The target was the ribosomal subunit interface protein from the Parcubacteria group.

Target sequence: MKFIIRSSDVKISEDLKDYTEKRIAKLEKFLENVDPDLIEVLVEFARVVGGQKQGEIFEAHINLKIPGKFFRSEVKNENLFSLIDDAKEELEEEIRKFKTKKETLFRRGARSIKKLYGISPLARFRKNK

Starting nanobody, numbered sequentially along its chain: EVQLVESGGGLVQPGGSLRLSCTTSTSDLSLYLMGWYRQAPGKQRELVASILRNGAILYADSMKGRFTISRDNARNTVFLEMNNLTTEDTAVYYCNAQRRIRRGYYDSYWGQGTQVTVSS

Predicted structure:
Amino acid sequence: MKFIIRSSDVKISEDLKDYTEKRIAKLEKFLENVDPDLIEVLVEFARVVGGQKQGEIFEAHINLKIPGKFFRSEVKNENLFSLIDDAKEELEEEIRKFKTKKETLFRRGARSIKKLYGISPLARFRKNK
Amino acid sequence: EVQLVESGGGLVQPGGSLRLSCTTSTSDLSLYLMGWYRQAPGKQRELVASILRNGAILYADSMKGRFTISRDNARNTVFLEMNNLTTEDTAVYYCNAQRRIRRGYYDSYWGQGTQVTVSS
């Protein structure tokens, strides 16, 4: 699993970076048919616009890419350190939904599963941008 | 509803130590994300340290090595042990508890705070 962890307005401590990598790497067990070297993760931390004074709100945007698919999580919390576990939970749910959809399509016809895997990550990425 | 009461603040000289306590009204502290925050006069409240629900502990960079967060689940209490204090550590210290209700929604509870003053 390859990581890019960045922010323009939040200091990312070594603790937060290490924790992020360790926690998101746990998602590999739900992607057992994917070579881990083909899994790419972009993590972006930011402050919520307009929340700069009292009660600052932080957000994390996480994109996890595999061949033919990507998964996205967007989470917010007052506590910067909580964001990764919340995001992991959301990504895990999205991965489970994808696997269930793949299993359903396989039972109806093998051609549908090929379409799910054959969709270009760039095509999906551009549509989500 | 969770009530939080901080204690252990006070006046201390530079280089000194204090131990803060946060007593909670919850019957199960392990259900909560616990954090210590501080706010100096004229500054934004900042996160100092957290114990996540899975037991992981994270510190802000400037506190690492000087501060220790811990919890006692049997007493429903969270601690912040502060060592080698400087005048920049002068602030009101707040305990916070969070519990996720559902995706995107949290209950968040704050204590009233305890004053820490580092002065020679």
């Amino acid at each position: 699993m390859k990581f890019i962890i960045r922010s323009s307005d939040v200091k990312i401590s070594e603790d937060l970076k290490d924790y992020t990598e360790k926690r998101i790497a746990k998602l590999e067990k739900f992607l057992e048919n994917v070579d881990p070297d083909l899994i790419e993760v972009l993590v972006e931390f930011a402050r919520v616009v307009g929340g700069q004074k009292q009660g600052e709100i932080f957000e994390a945007h996480i994109n996890l890419k595999i061949p033919g698919k990507f998964f996205r999580s967007e989470v917010k919390n007052e506590n910067l350190f909580s964001l990764i576990d919340d995001a992991k939970e959301e990504l895990e749910e999205e991965i489970r939904k994808f696997k269930t959809k793949k299993e359903t399509l396989f039972r109806r016809g093998a051609r549908s599963i090929k379409k799910l895997y054959g969709i270009s990550p760039l095509a999906r990425f551009r549509k989500n941008k | 509803e969770v009530q939080l009461v901080e204690s252990g603040g006070g006046l201390v000289q530079p280089g000194g130590s204090l131990r803060l306590s946060c007593t909670t009204s919850t019957s199960d502290l392990s259900l909560y994300l616990m954090g210590w925050y501080r706010q100096a006069p004229g500054k934004q409240r900042e996160l100092v340290a957290s114990i996540l629900r899975n037991g992981a502990i994270l510190y802000a960079d400037s506190m690492k090595g000087r501060f220790t967060i811990s919890r006692d689940n049997a007493r429903n209490t969270v601690f912040l042990e502060m060592n080698n204090l400087t005048t920049e550590d002068t602030a009101v210290y707040y305990c916070n508890a969070q519990r996720r209700i559902r995706r995107g929604y949290y209950d968040s509870y704050w204590g009233q705070g305890t004053q820490v003053t580092v002065s020679s």

All structures and binding effects described here were predicted by a model, and none was measured experimentally.

The first variant, Leu52Met + Leu58Phe in CDR2, gave a predicted gain over the starting nanobody and became the baseline. Met52 kept the leucine's contacts with target Tyr19 and Phe81 and added Ser82, while Phe58 lay against target Asp15, Tyr19 and Phe81, as its predecessor had. The pose shifted, bringing binder Arg53 and Arg100 against target Glu89 and costing some packing at target Glu56 and Asn79. A flexible chain and a broad ring may have suited the aromatic patch, but neither substitution could be credited alone.

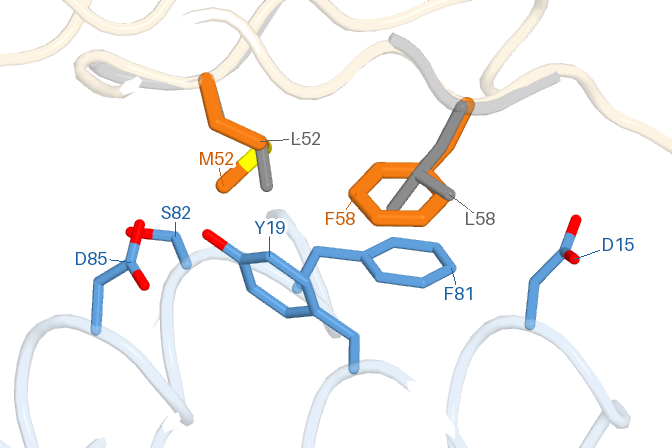
Leu52Met + Leu58Phe, with the old binder laid onto the new pose, showing old side chains in gray, new ones in orange and target residues, including Tyr19 and Phe81, in blue. The close-ups each come from a single predicted structure, whose polar contacts are dashed; only those that persist from model to model count as bonds in the text.

Tyr106Phe, in CDR3, was inferior to the baseline by the score. Without its hydroxyl, the ring moved from target Asn77 to Asp86, plausibly a poor neighbor for a nonpolar group. A new salt bridge between binder Arg45 and target Glu78 did not compensate.

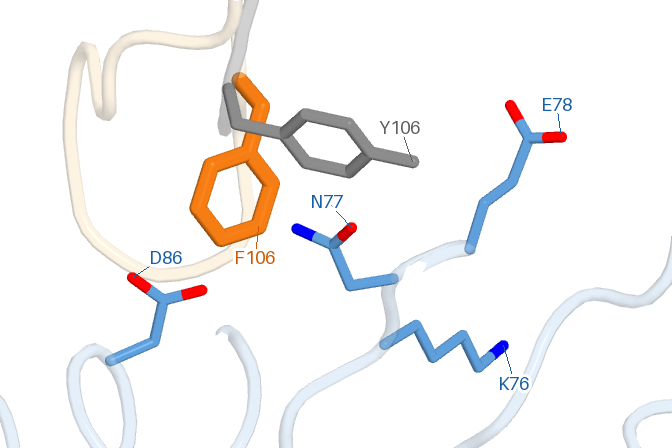
Tyr106Phe with target Asn77, Glu78 and Asp86.

Ser108Asp, also in CDR3, produced a large predicted loss. The serine had hydrogen-bonded to target Glu78, whereas the variant could not be placed reliably on the target. Repulsion between the two carboxylates was a likely cause.

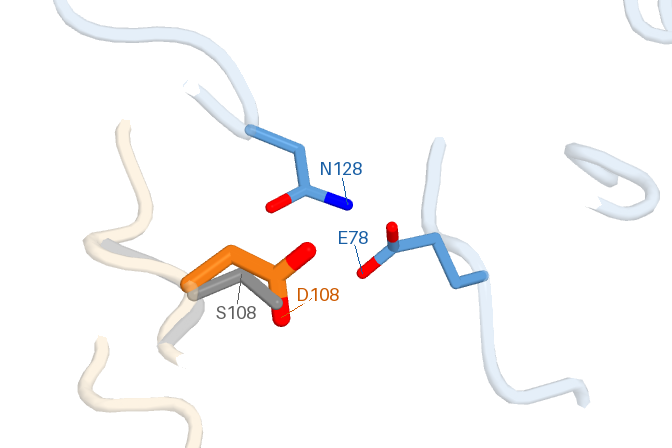
Ser108Asp laid onto the earlier pose, with target Glu78 and Asn128.

With Phe58Val in CDR2, the nanobody was less likely to bind, by the model. Valine still met target Tyr19 and Phe81 but no longer reached Asp15, suggesting that a small hydrophobic side chain covered too little of this surface.

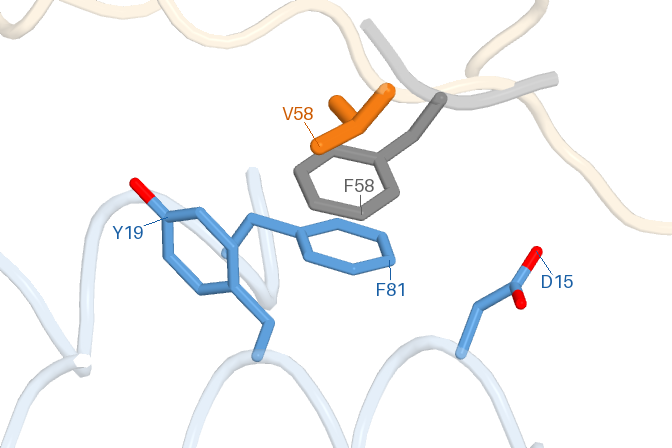
Phe58Val with target Asp15, Tyr19 and Phe81.

The CDR3 pair Gln98Val + Tyr105Pro was far inferior by the score. Gln98 had hydrogen-bonded to target Asn77 and Glu78, while Tyr105 had no stable partner, and the variant yielded no dependable binding orientation. Valine's side chain cannot form those bonds, and proline may have distorted the loop, but their effects were not separated.

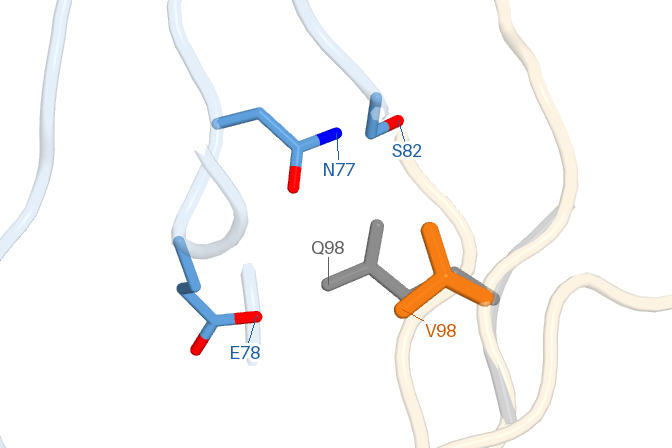
Gln98Val laid onto the earlier pose, with target Asn77, Glu78 and Ser82.

Ser108Asn, in CDR3, brought a predicted gain and was carried forward. The asparagine gave up the hydrogen bond to target Glu78 without finding another lasting contact, and binder Tyr106 left target Asn77. However, framework Arg45 gained a backbone-to-backbone hydrogen bond with target Gln54 and a salt bridge with Glu78, and binder Arg100 paired with target Glu90. The benefit therefore seemed indirect, and the contrast with the similarly sized aspartate pointed to charge as the earlier problem.

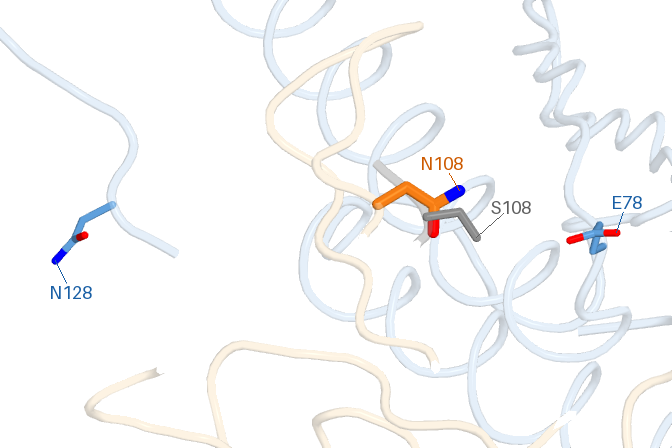
Ser108Asn with target Glu78 and Asn128.

Leu29Phe, in CDR1, made binding far less likely, by the model. Neither residue touched the target consistently, yet binder Met52 lost its packing against target Ser82, and binder Tyr106 its hydrogen bond to target Asp86. The bulkier ring may have disturbed the nanobody's own loops, although the contacts did not explain so large an effect.

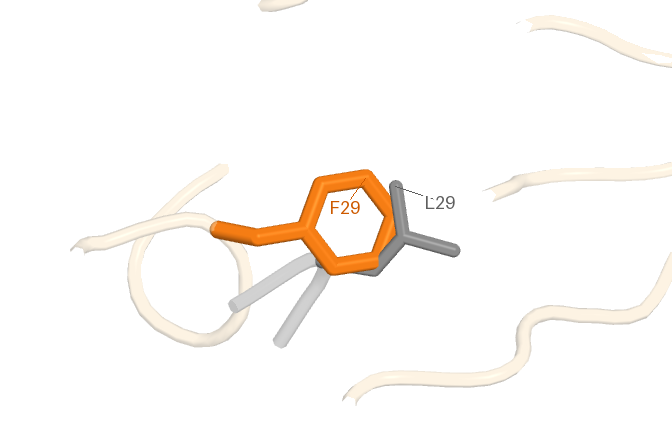
Leu29Phe, with no target residue close enough to be drawn.

Leu33Thr, also in CDR1, proved superior by the score and entered the baseline. Leucine had rested against target Ser82, whereas threonine only grazed Asn79 and Ser82. Binder Gln98 gained a hydrogen bond to that serine, although binder Tyr106 lost its bond to target Asp86. The smaller side chain probably left room for the glutamine to approach.

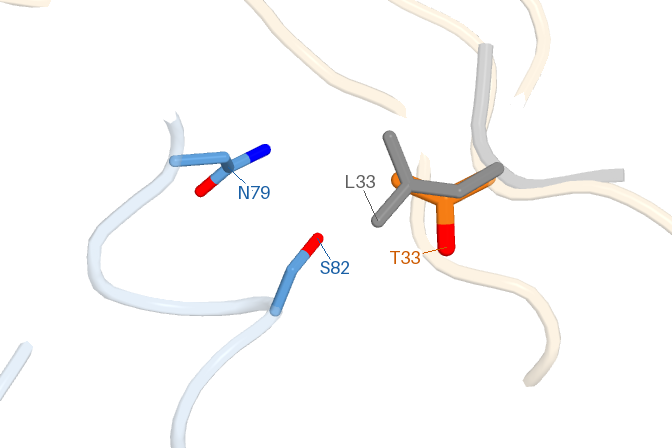
Leu33Thr with target Asn79 and Ser82.

A predicted loss followed Met52Leu + Gln98Asn, spanning CDR2 and CDR3. Leu52 kept target Phe81 but exchanged Ser82 for Tyr19, and Asn98 kept the hydrogen bond to target Asn77 but lost that to Ser82. Salt bridges from binder Arg45 to target Glu78 and from binder Arg100 to target Glu93 also disappeared. This variant alone could not show which substitution was responsible.

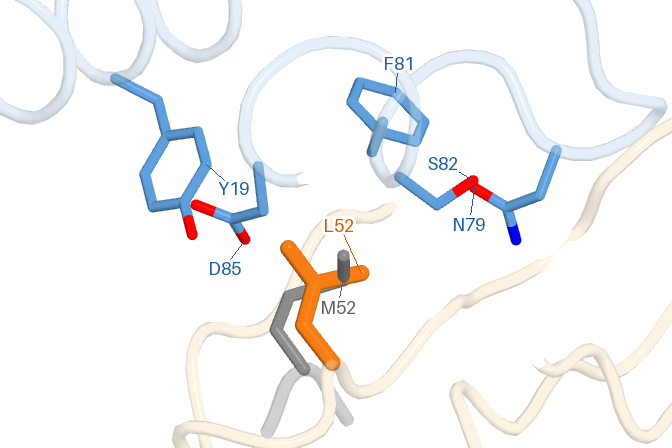
Met52Leu in the double variant, with target Tyr19, Phe81 and Ser82.

Thr33Asn, in CDR1, was inferior by the score. In place of threonine's light contacts, asparagine hydrogen-bonded to target Asp85, and binder Tyr37 bonded to target Asn79. As with leucine at position 33, however, the bond from binder Gln98 to target Ser82 was absent, suggesting that it mattered more than the new ones.

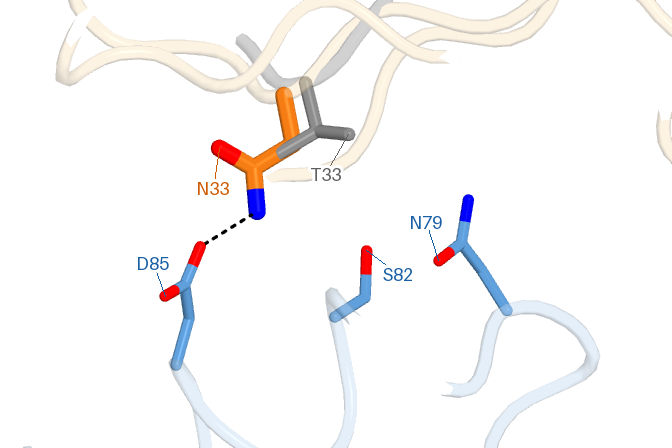
Thr33Asn with target Asn79, Ser82 and Asp85.

Gln98Asn alone left the nanobody less likely to bind, by the model. Shorter by one methylene, this CDR3 amide held target Asn77 but apparently could not also span to Ser82. Binder Met52 lost that serine too, and binder Arg45 lost its salt bridge to target Glu78, which bonded to binder Asn108 instead.

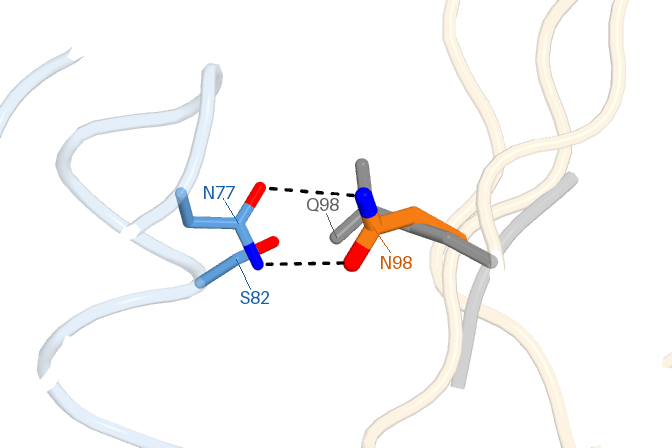
Gln98Asn with target Asn77 and Ser82.

On its own, the CDR2 reversion Met52Leu gave a predicted loss. Leucine again packed against target Tyr19 and Phe81 rather than Phe81 and Ser82, and binder Gln98 lost its bond to that serine. New contacts elsewhere did not make up the difference, so methionine's longer, unbranched chain appeared to fit this site better.

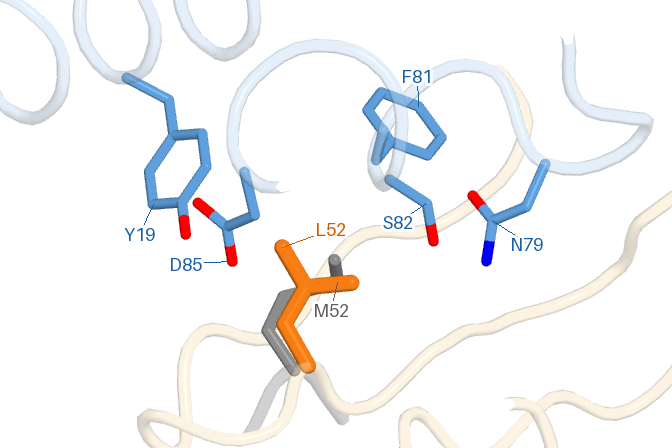
Met52Leu with target Tyr19, Phe81 and Ser82.

By the model, Arg100Asn in CDR3 made binding less likely. Arginine had lain along target Asp86 and Glu90 and formed salt bridges with Glu89, Glu90 and Glu93. Asparagine merely brushed target Asp86 and Glu89, presumably lacking both the reach and the charge for this acidic helix.

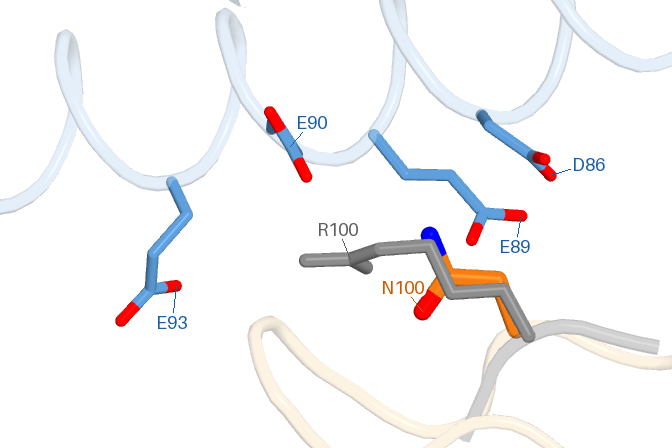
Arg100Asn with target Asp86, Glu89, Glu90 and Glu93.

Arg103Lys, further along CDR3, was about level with the baseline by the score and was not retained. Arginine had formed salt bridges with target Glu90 and Glu94, whereas lysine only skimmed Glu90 and Glu93. A positive charge near these glutamates may have sufficed without close pairing.

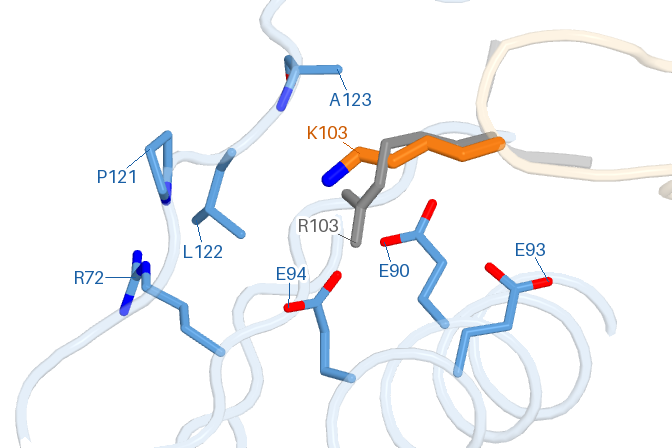
Arg103Lys with target Glu90, Glu93 and Glu94.

Arg103Leu + Tyr106Lys, both in CDR3, resulted in a predicted loss. Leu103 still packed against target Glu90 but formed no salt bridges. Lys106, replacing a loosely engaged tyrosine, paired with target Asp86 and hydrogen-bonded to the backbone of target Lys76. Binder Asn54 and Gln98 lost their respective bonds to target Tyr19 and Ser82. Removing the charge at position 103 may have contributed, but neither substitution was tested alone.

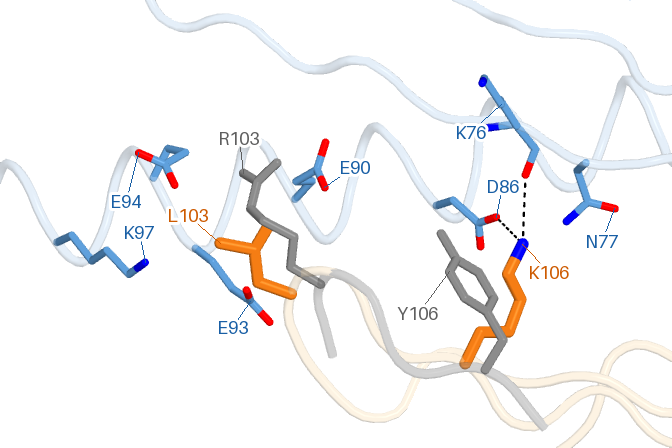
Arg103Leu + Tyr106Lys with target Lys76, Asp86, Glu90 and Glu94.

The best design overall carried Leu33Thr + Leu52Met + Leu58Phe + Ser108Asn. By the model, it was far more likely to bind than the starting nanobody, and its interface was predicted with confidence.

Final sequence: EVQLVESGGGLVQPGGSLRLSCTTSTSDLSLYTMGWYRQAPGKQRELVASIMRNGAIFYADSMKGRFTISRDNARNTVFLEMNNLTTEDTAVYYCNAQRRIRRGYYDNYWGQGTQVTVSS

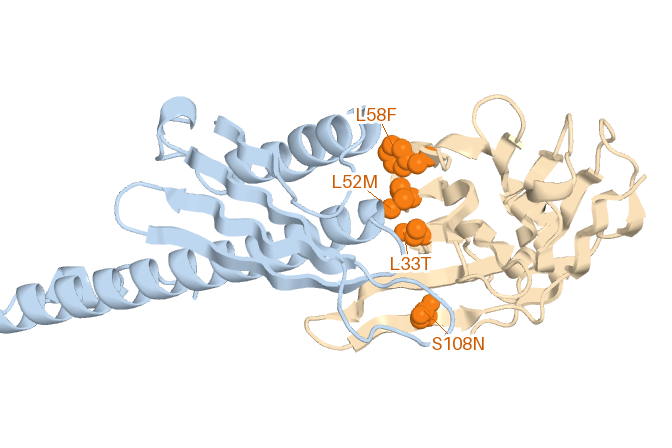
The final complex, with the target in pale blue, the binder in pale orange and side chains that differ from the start as orange spheres.

The predictions favored a binder that matched each part of the target's surface with a different chemistry. Around target Tyr19 and Phe81, they preferred sizeable hydrophobic side chains in CDR2, with methionine over leucine at position 52 and phenylalanine over valine at 58, supported by packing from Ala56 and a hydrogen bond from Asn54. At the polar center, binder Ser50 bonded to target Asn79, and the preferred arrangement was a glutamine at 98, long enough to bridge target Asn77 and Ser82, with a compact threonine at 33. The acidic helix bearing target Glu89, Glu90, Glu93 and Glu94 was met by long, positive side chains, binder Arg53, Arg100 and Arg103, with lysine tolerated at 103. In the framework, Arg45 engaged target Gln54 and Glu78, and Asp61 paired with target Lys11.

The predictions disfavored a negative charge at binder position 108, where neutral asparagine did best, as well as a bulky ring at 29, removal of the Tyr106 hydroxyl, and shorter side chains at 58, 98 or 100. They also disfavored variants that gained new contacts while giving up the bond between binder Gln98 and target Ser82.